Scientist: The target is a glutathione transferase from Rhizophagus, with this sequence: MAITVFGRSVSAFNLILFYVLKELGLSYEFVQTTPEEVNSPDYLATKHPFGRTPSLNDDGFQIYETRAIARYLINKYQGTKSSTVLIPSDVQKAALVEQFISVETSYYTQPLNKMLTQLILVKKQGNEPDLKIVNETREEIEKNLDV

The starting minibinder is: SMEEFFEFVDEQFEEVAEEEDEETSEILTDLFKKKMKKAKRLLKKAKDDDDDDDDGSPIAHLFIIFLLVPALQFVFF

The predicted pose of the binder on its target:
Amino acid sequence: MAITVFGRSVSAFNLILFYVLKELGLSYEFVQTTPEEVNSPDYLATKHPFGRTPSLNDDGFQIYETRAIARYLINKYQGTKSSTVLIPSDVQKAALVEQFISVETSYYTQPLNKMLTQLILVKKQGNEPDLKIVNETREEIEKNLDV
Amino acid sequence: SMEEFFEFVDEQFEEVAEEEDEETSEILTDLFKKKMKKAKRLLKKAKDDDDDDDDGSPIAHLFIIFLLVPALQFVFF
Repeated sequence: MAITVFGRSVSAFNLILFYVLKELGLSYEFVQTTPEEVNSPDYLATKHPFGRTPSLNDDGFQIYETRAIARYLINKYQGTKSSTVLIPSDVQKAALVEQFISVETSYYTQPLNKMLTQLILVKKQGNEPDLKIVNETREEIEKNLDV
Repeated sequence: SMEEFFEFVDEQFEEVAEEEDEETSEILTDLFKKKMKKAKRLLKKAKDDDDDDDDGSPIAHLFIIFLLVPALQFVFF
């Protein structure tokens, strides 16, 4: 069995995959990538067309997008190398997992990305963050976490 | 274990906060603590419900990972 994860070391989204692989009892190889490599024609053509990480190869099958990779690994390997169940077989309970992942993407991560872009990226570019955006996204995230 | 996972995520977040100025660090820390608090409540609820439900605990673990880990996406920014 030959699972390879391509990514930047200690990248947040790699941690999701490492956890899933660990819980499923799967061994894997980690190949650290550079910013130049992820923008290279070879990487864009064969691993991730948007030039991002992580991406994963499972014995010739190449896939990208962390949440899709997690679902793939769970659907294929859950119950084969470990007894851990990450997505239940019951259709309604599995649908609630998909519901939560959608909620997390739309209501937690999306406003977080807007806030972090201002608080971190804009500042590192030498510009002033837009505090209206910071305050609005902060309030949005806090409200959504209470739901 | 989920306890070891919480400790690891805390450690990684502290690295992000240490790289930022005081005001940014305070905002990020406050938000992260709120996410961590929700994650711990989800875990506690899942453990209470698992006495009668075979599927409860793995769902909670998956929710907690997806809740907490995206907050670290700018580590090493």

Colleague: Every structure and binding effect here is a computed prediction, and none is an experimental finding.

Scientist: Would I65V with Q73D make the binder better?

Colleague: Probably not; it looks unchanged. The smaller binder V65 still meets target I16 and Y19. Binder position 73 trades its hydrogen bond to target N113 for contact with A12 and F13. The starting design remains our reference, the best so far.

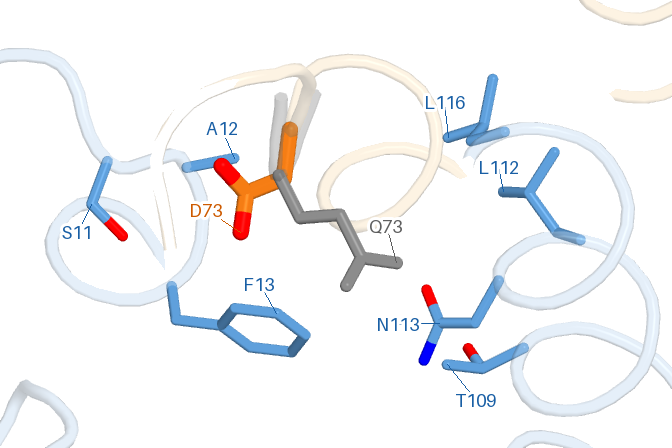
Q73D near target A12, F13 and N113, with the old side chain gray, the new one orange and target residues blue. Dashes in these pictures mark polar contacts in a single prediction; the discussion ignores those that don't recur across predictions.

Scientist: Do K34E and L62K improve or worsen binding?

Colleague: They are predicted to worsen it, so both are dropped. Binder K34 forms a salt bridge with target E142, whereas glutamate puts like charges together. Binder L62 grazes target I74, L86 and V97, and lysine brings a charge into that greasy patch, touching L86. Either could be costly.

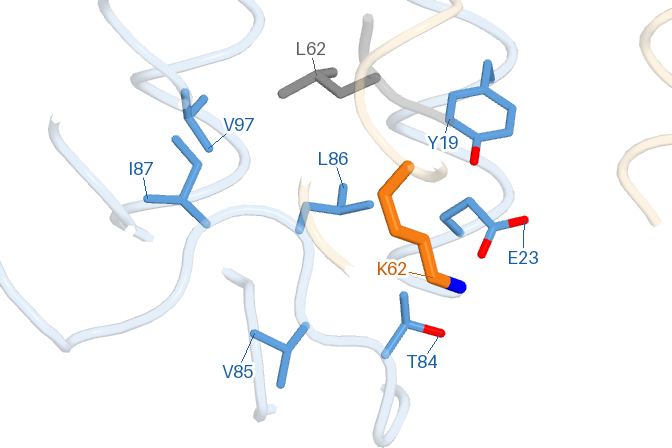
L62K near target L86, I87 and V97.

Scientist: Rate D55E with Q73L as a modification to binding.

Colleague: Neutral, most likely, and the reference stays. Binder position 55 has no lasting target contact either way. Binder L73 rests against target F13 and cannot hydrogen-bond to N113. Both replacements of Q73 suggest that bond is dispensable here.

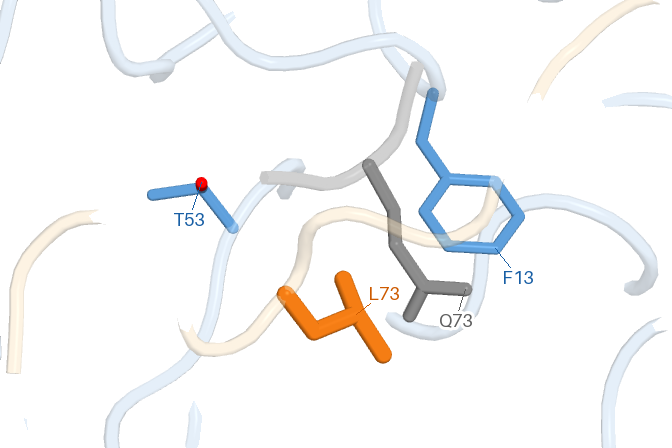
Q73L near target F13 and T53, with the old binder overlaid on the new pose.

Scientist: Hypothetically, would E20I and F76D make the binder worse or better?

Colleague: Far better, by prediction, and this candidate becomes the reference. Binder F76 leans on target V10, while D76 hydrogen-bonds to neighboring S11, plausibly a good polar match for that loop. Binder E20 only brushes the target, and I20 has no steady partner. Binder L28 also gains target L116, and F77 gains N113. Neither edit can take the credit alone.

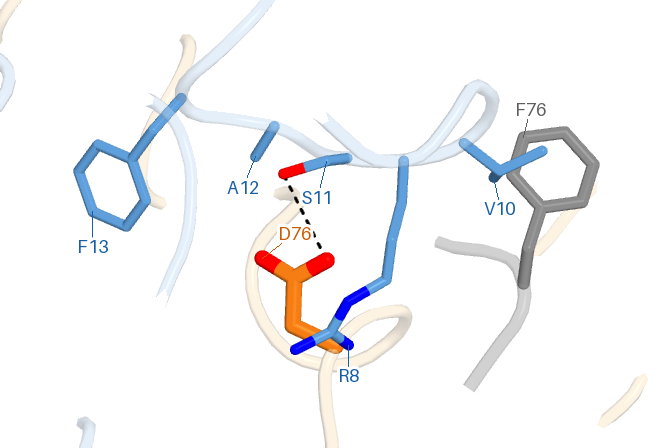
F76D near target V10, S11 and A12, with the old binder overlaid on the new pose.

Scientist: Does the L31Q, K38L candidate lose or gain affinity relative to the reference?

Colleague: It is predicted to lose a great deal, so we discard it. Binder L31 nestles against target M115, I141 and E142, while polar glutamine keeps just I141. Binder L38 cannot replace the lysine's hydrogen bond to the backbone of target L145. The salt bridge from binder D30 to target R138 goes too, suggesting the second helix loosens.

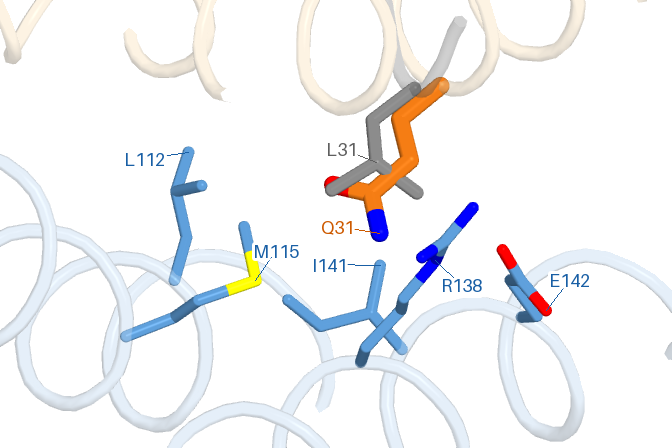
L31Q near target M115, I141 and E142.

Scientist: Would F5A with F66M make the binder better?

Colleague: Probably not; it looks worse, and the reference holds. Binder F66 spans target I16, R67 and I101, whereas methionine touches I101 and E104, and the binder's pose shifts. Binder A5 sits against target Y19, which F5 only skims. Losing the broad ring at 66 may be the cause, though it isn't isolated.

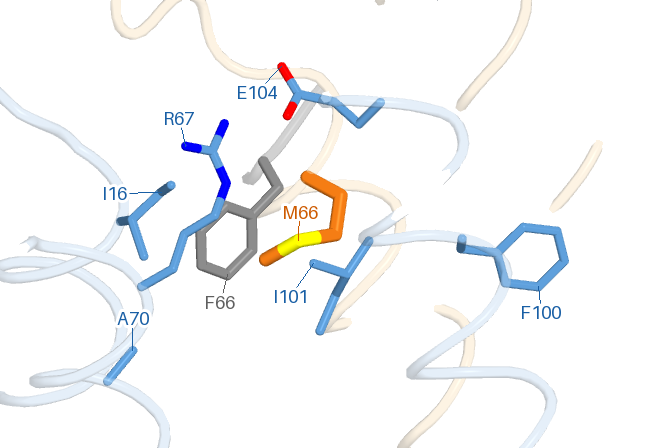
F66M near target I16, R67, I101 and E104.

Scientist: Can you tell me whether V16G, P58A and F63Q improve or worsen binding?

Colleague: They improve it in the prediction, and all carry forward. Binder position 16 stays off the target. Binder A58 keeps target V85 but loses L86, and Q63 keeps F100 but loses V97. Meanwhile binder L42 and L67 gain target F100, and L62 gains I87. Removing a proline and a bulky ring may let the third helix settle differently, but the edited residues' own contacts don't explain the gain.

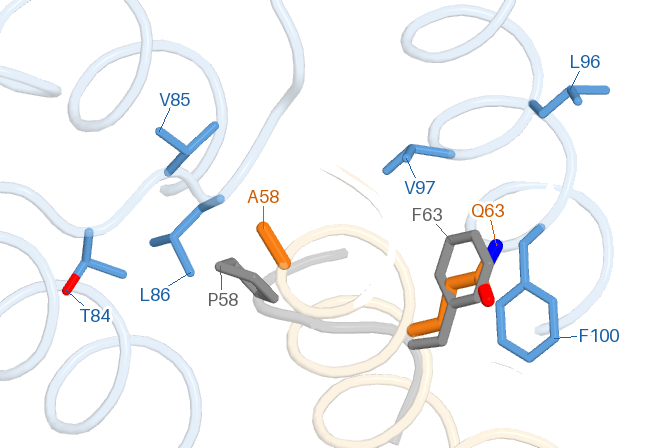
F63Q and P58A near target V85, L86, V97 and F100.

Scientist: How would you rate P70Y, L72Y and F74L?

Colleague: Very harmful, most likely, so none is kept. Binder P70 fits against target F13, I16 and E104; tyrosine meets L112 instead, and the pose moves. Binder position 72 stays marginal, and L74 retains target L116. I suspect tyrosine is too large for the proline's place, though the other edits may contribute.

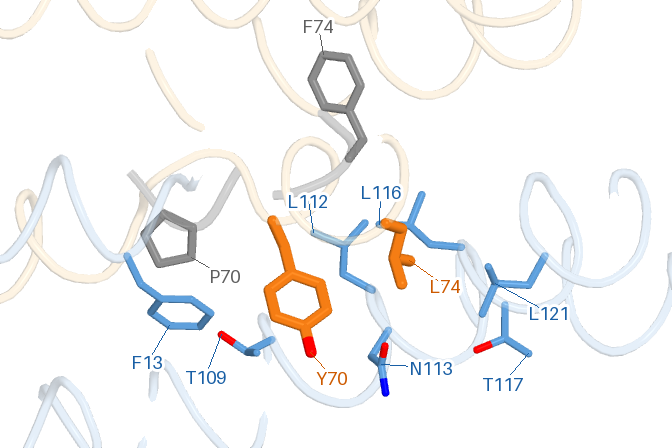
P70Y and F74L near target F13, L112 and L116.

Scientist: Would D53Y and F74V leave the binder worse or better?

Colleague: Worse, according to the prediction, and we keep the reference. Binder D53 pairs with the positive charge of target K93, while tyrosine finds no stable partner. At binder position 74, valine meets target I120 in place of L116. The lost salt bridge or the smaller side chain could be responsible.

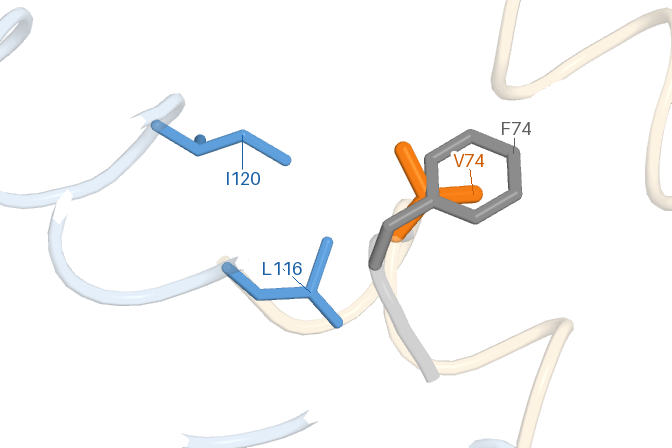
F74V near target L116 and I120.

Scientist: Does the candidate with F5E and L62F lose or gain affinity?

Colleague: Neither is predicted, so the reference stands. Binder position 5 exchanges contact with target Y19 for a salt bridge to K22. Binder F62 keeps the leucine's partners, target I74, L86 and I87, and adds V20, V97 and I101. The patch apparently accommodates a ring, but binder A58 loses target V85 and I59 loses V97, perhaps offsetting any benefit.

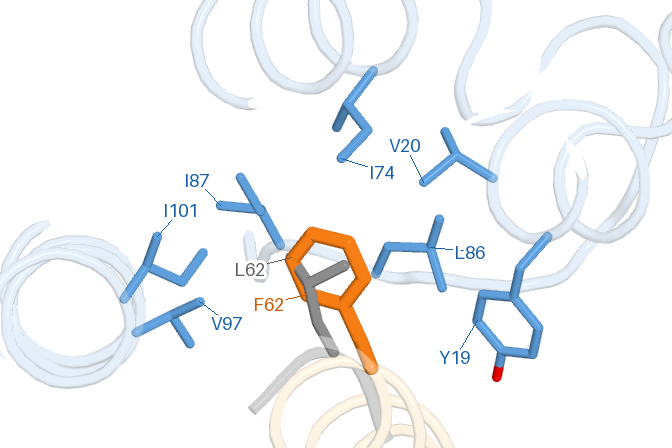
L62F near target V20, I74, L86, I87, V97 and I101.

Scientist: Would S1G with L62M make the binder better?

Colleague: Probably, yes, and this becomes the reference. Binder position 1 has no steady contact before or after. Binder M62 keeps target I74 and L86 and swaps I87 for V97, while F66 gains target F100. Methionine may suit this patch by being flexible and nonpolar, without lysine's charge or phenylalanine's bulk, though its effect isn't separated from S1G.

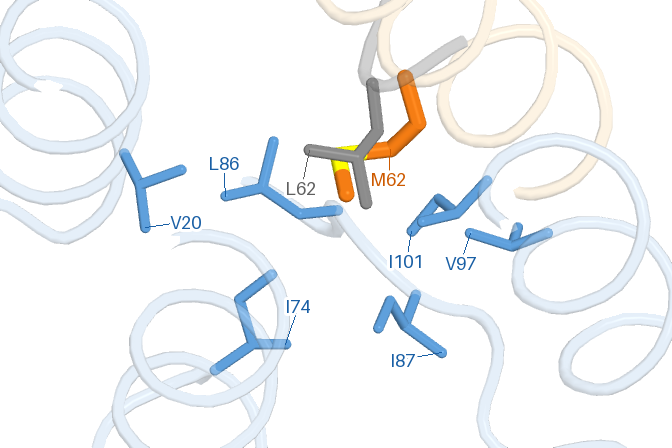
L62M near target I74, L86, I87 and V97.

Scientist: Do Q63Y, I65V and V69A improve or worsen binding?

Colleague: Neither; the prediction looks neutral, and they aren't adopted. Binder Y63 lies against target F100 as glutamine does, and V65 retains target I16 and Y19. The shorter binder A69 keeps target L15 and I16 but lets go of A12. Binder D76 also loses its hydrogen bond to target S11, so that bond may not be essential.

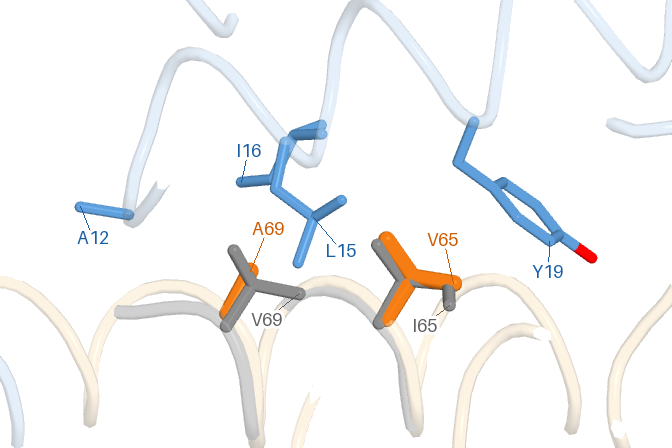
V69A and I65V near target A12, L15, I16 and Y19.

Scientist: Rate F8I, A58V and D76T for binding.

Colleague: Most likely neutral, leaving the reference in place. Binder I8 still touches target L15, and V58 keeps target V85, L86 and P88. Binder T76 gives up the aspartate's hydrogen bonds to target S11 and the A12 backbone, and lies by R8 and V10. Position 76 apparently needn't be negatively charged.

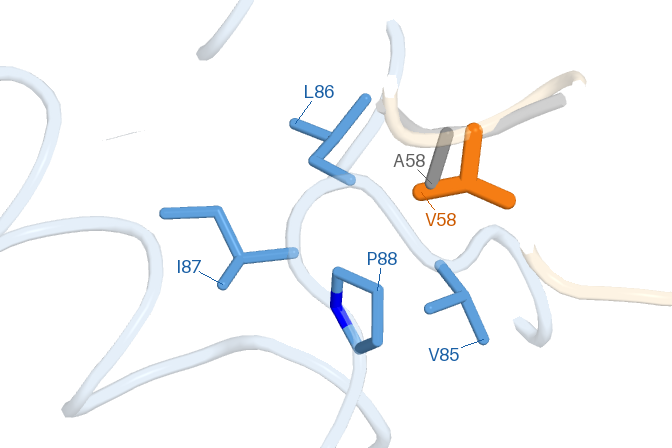
A58V near target V85, L86 and P88.

Scientist: Hypothetically, are D21E and K35P for better or worse?

Colleague: Worse, in the prediction, so both are set aside. Binder E21 preserves the salt bridge to target K123, and P35 still touches target L145. But proline lacks the backbone hydrogen a helix needs, so it may strain the binder's second helix. Binder T24, in that helix, loses its hydrogen bond to target K123.

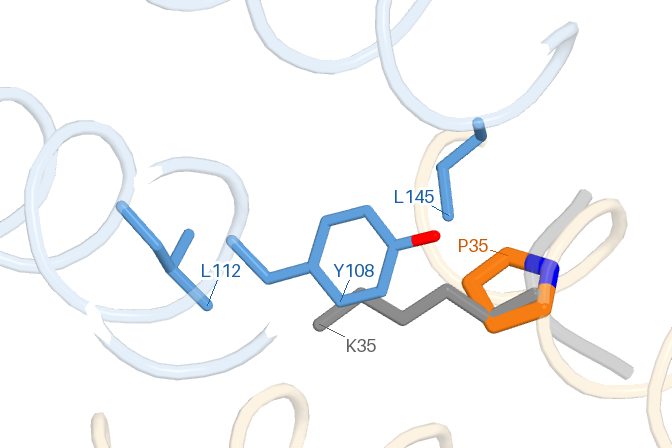
K35P near target Y108, L112 and L145.

Scientist: Is affinity lost or gained with D30I and F66R?

Colleague: Predicted affinity is about level, and the reference stays. Binder I30 forfeits the salt bridge to target R138 but removes a like charge near E142. Binder R66 leaves target I16 and R67, keeps F100 and I101, and hydrogen-bonds to Y108 and the F100 backbone. Arginine's long stem and polar tip may compensate for the missing ring.

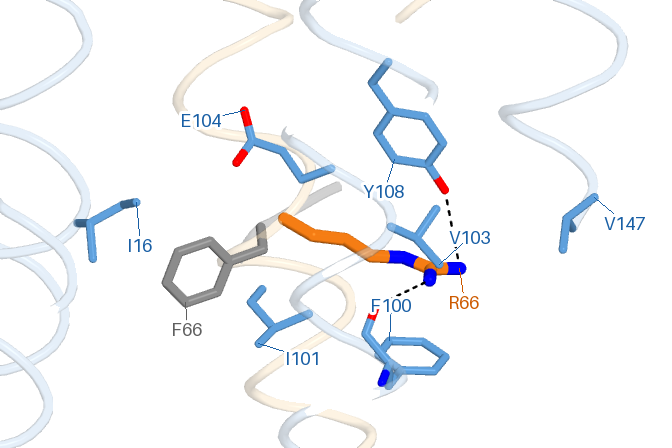
F66R near target F100, I101, E104 and Y108.

Scientist: Would L31H, A58L and F66L make the binder better?

Colleague: Probably not; it looks worse, and we drop them. Binder H31 keeps target I141 and reaches L112, but loses M115 and E142, as glutamine does. Binder L58 holds target V85 while losing L86 and P88, perhaps being too large. Binder L66 no longer reaches target R67 and, unlike arginine, offers no hydrogen bonds in exchange. The blame can't be apportioned.

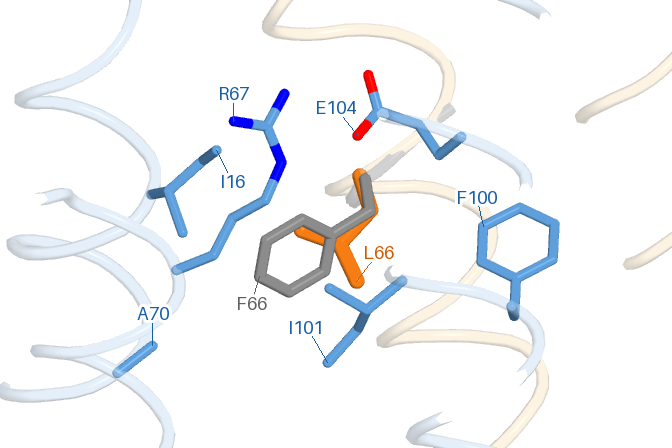
F66L near target I16, R67, F100 and I101.

Scientist: Do Q63Y and V69A, without I65V, improve or worsen binding?

Colleague: Neither; they look neutral in the prediction, so the reference is unchanged. Binder Y63 again meets target F100, and A69 again keeps target L15 and I16 without A12. The matching outcomes with and without I65V suggest that valine and isoleucine serve about equally at binder position 65.

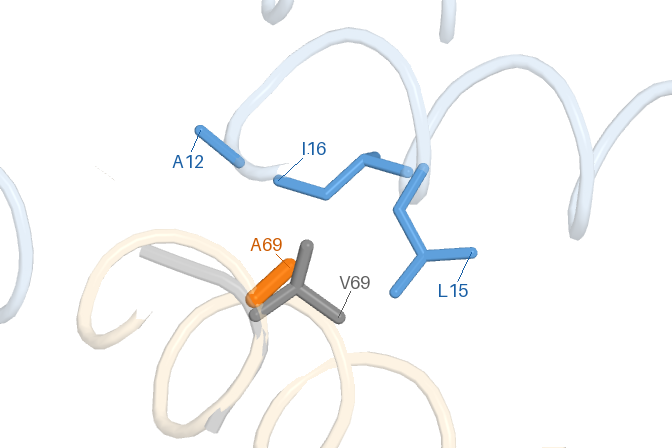
V69A near target A12, L15 and I16.

Scientist: What is your rating of I59V, I65F and L67V?

Colleague: Harmful, most likely, and they aren't kept. Binder V59 retains target P88, K93 and V97, and F65 retains target I16 and Y19. Binder V67 holds target F100 but falls short of Y108, and binder D55 loses its salt bridge to target K93. Shorter reach at 67 or crowding at 65 might explain it.

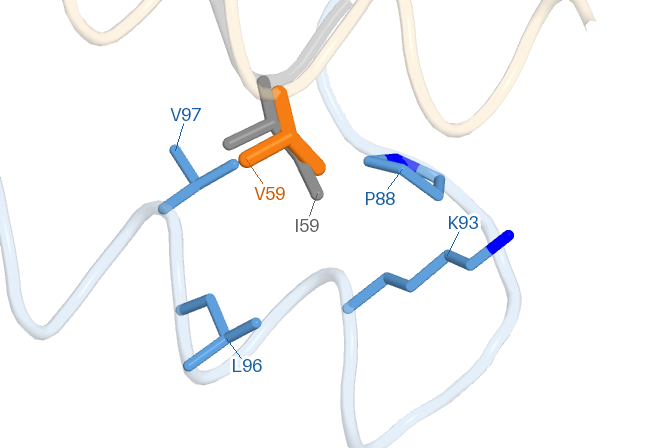
I59V near target P88, K93 and V97.

Scientist: Would V75K and F77L make the binder worse or better?

Colleague: Neither, by prediction, so the reference remains. Binder V75 just grazes target V10, and lysine has no steady contact. Binder L77 loses target N113 but keeps L116, I120, L121 and its backbone hydrogen bond to K124. Leucine seems to cover this greasy surface about as well as phenylalanine.

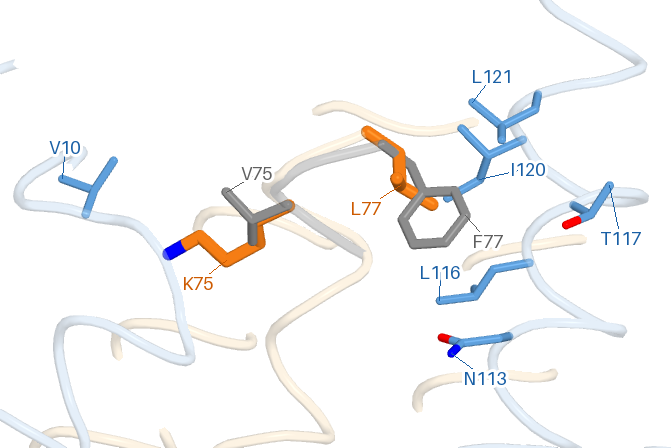
F77L and V75K near target V10, L116, I120 and L121.

Scientist: Which design is best overall?

Colleague: The one carrying S1G, V16G, E20I, P58A, L62M, F63Q and F76D. It is predicted to bind far better than the start, with a confidently modelled interface. Its sequence is: GMEEFFEFVDEQFEEGAEEIDEETSEILTDLFKKKMKKAKRLLKKAKDDDDDDDDGSAIAHMQIIFLLVPALQFVDF

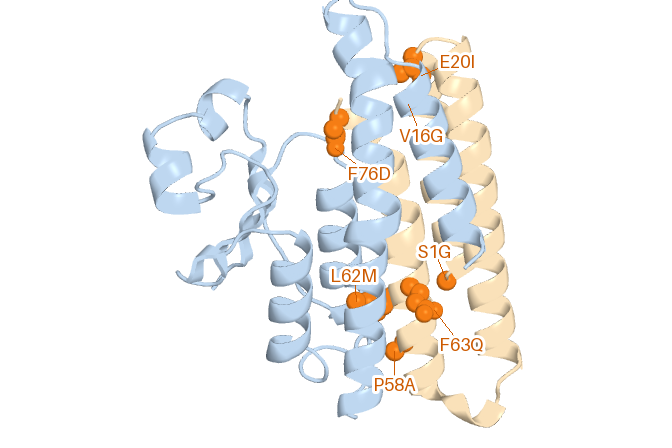
The whole final complex, with the target pale blue, the binder pale orange and side chains that differ from the start as orange spheres.

Scientist: What does this target want from a binder?

Colleague: The predictions favor a largely nonpolar third helix, though edits come in groups and individual preferences are inferences. On the binder, they favor methionine at 62 against target I74, L86 and V97, and phenylalanine at 66 against target I16, R67, F100 and I101, with arginine a possible substitute. Alanine or valine suits binder position 58, isoleucine or valine 65, leucine 67, proline 70 and phenylalanine 74. The binder's tip does well with aspartate or threonine at 76, by the target's V10 loop, and a sizeable hydrophobic residue at 77. Binder positions 63, 69 and 73 look tolerant.

On the second helix, the predictions favor binder L31 against target M115 and I141, with binder K34 pairing with target E142 and binder K38 bonding to the backbone of target L145. Acidic binder residues near target K93 and K123 add salt bridges.

On the binder, they suggest avoiding polar residues at 31, a negative charge at 34, proline at 35, lysine at 62, leucine or methionine at 66, and a bulky ring at 70.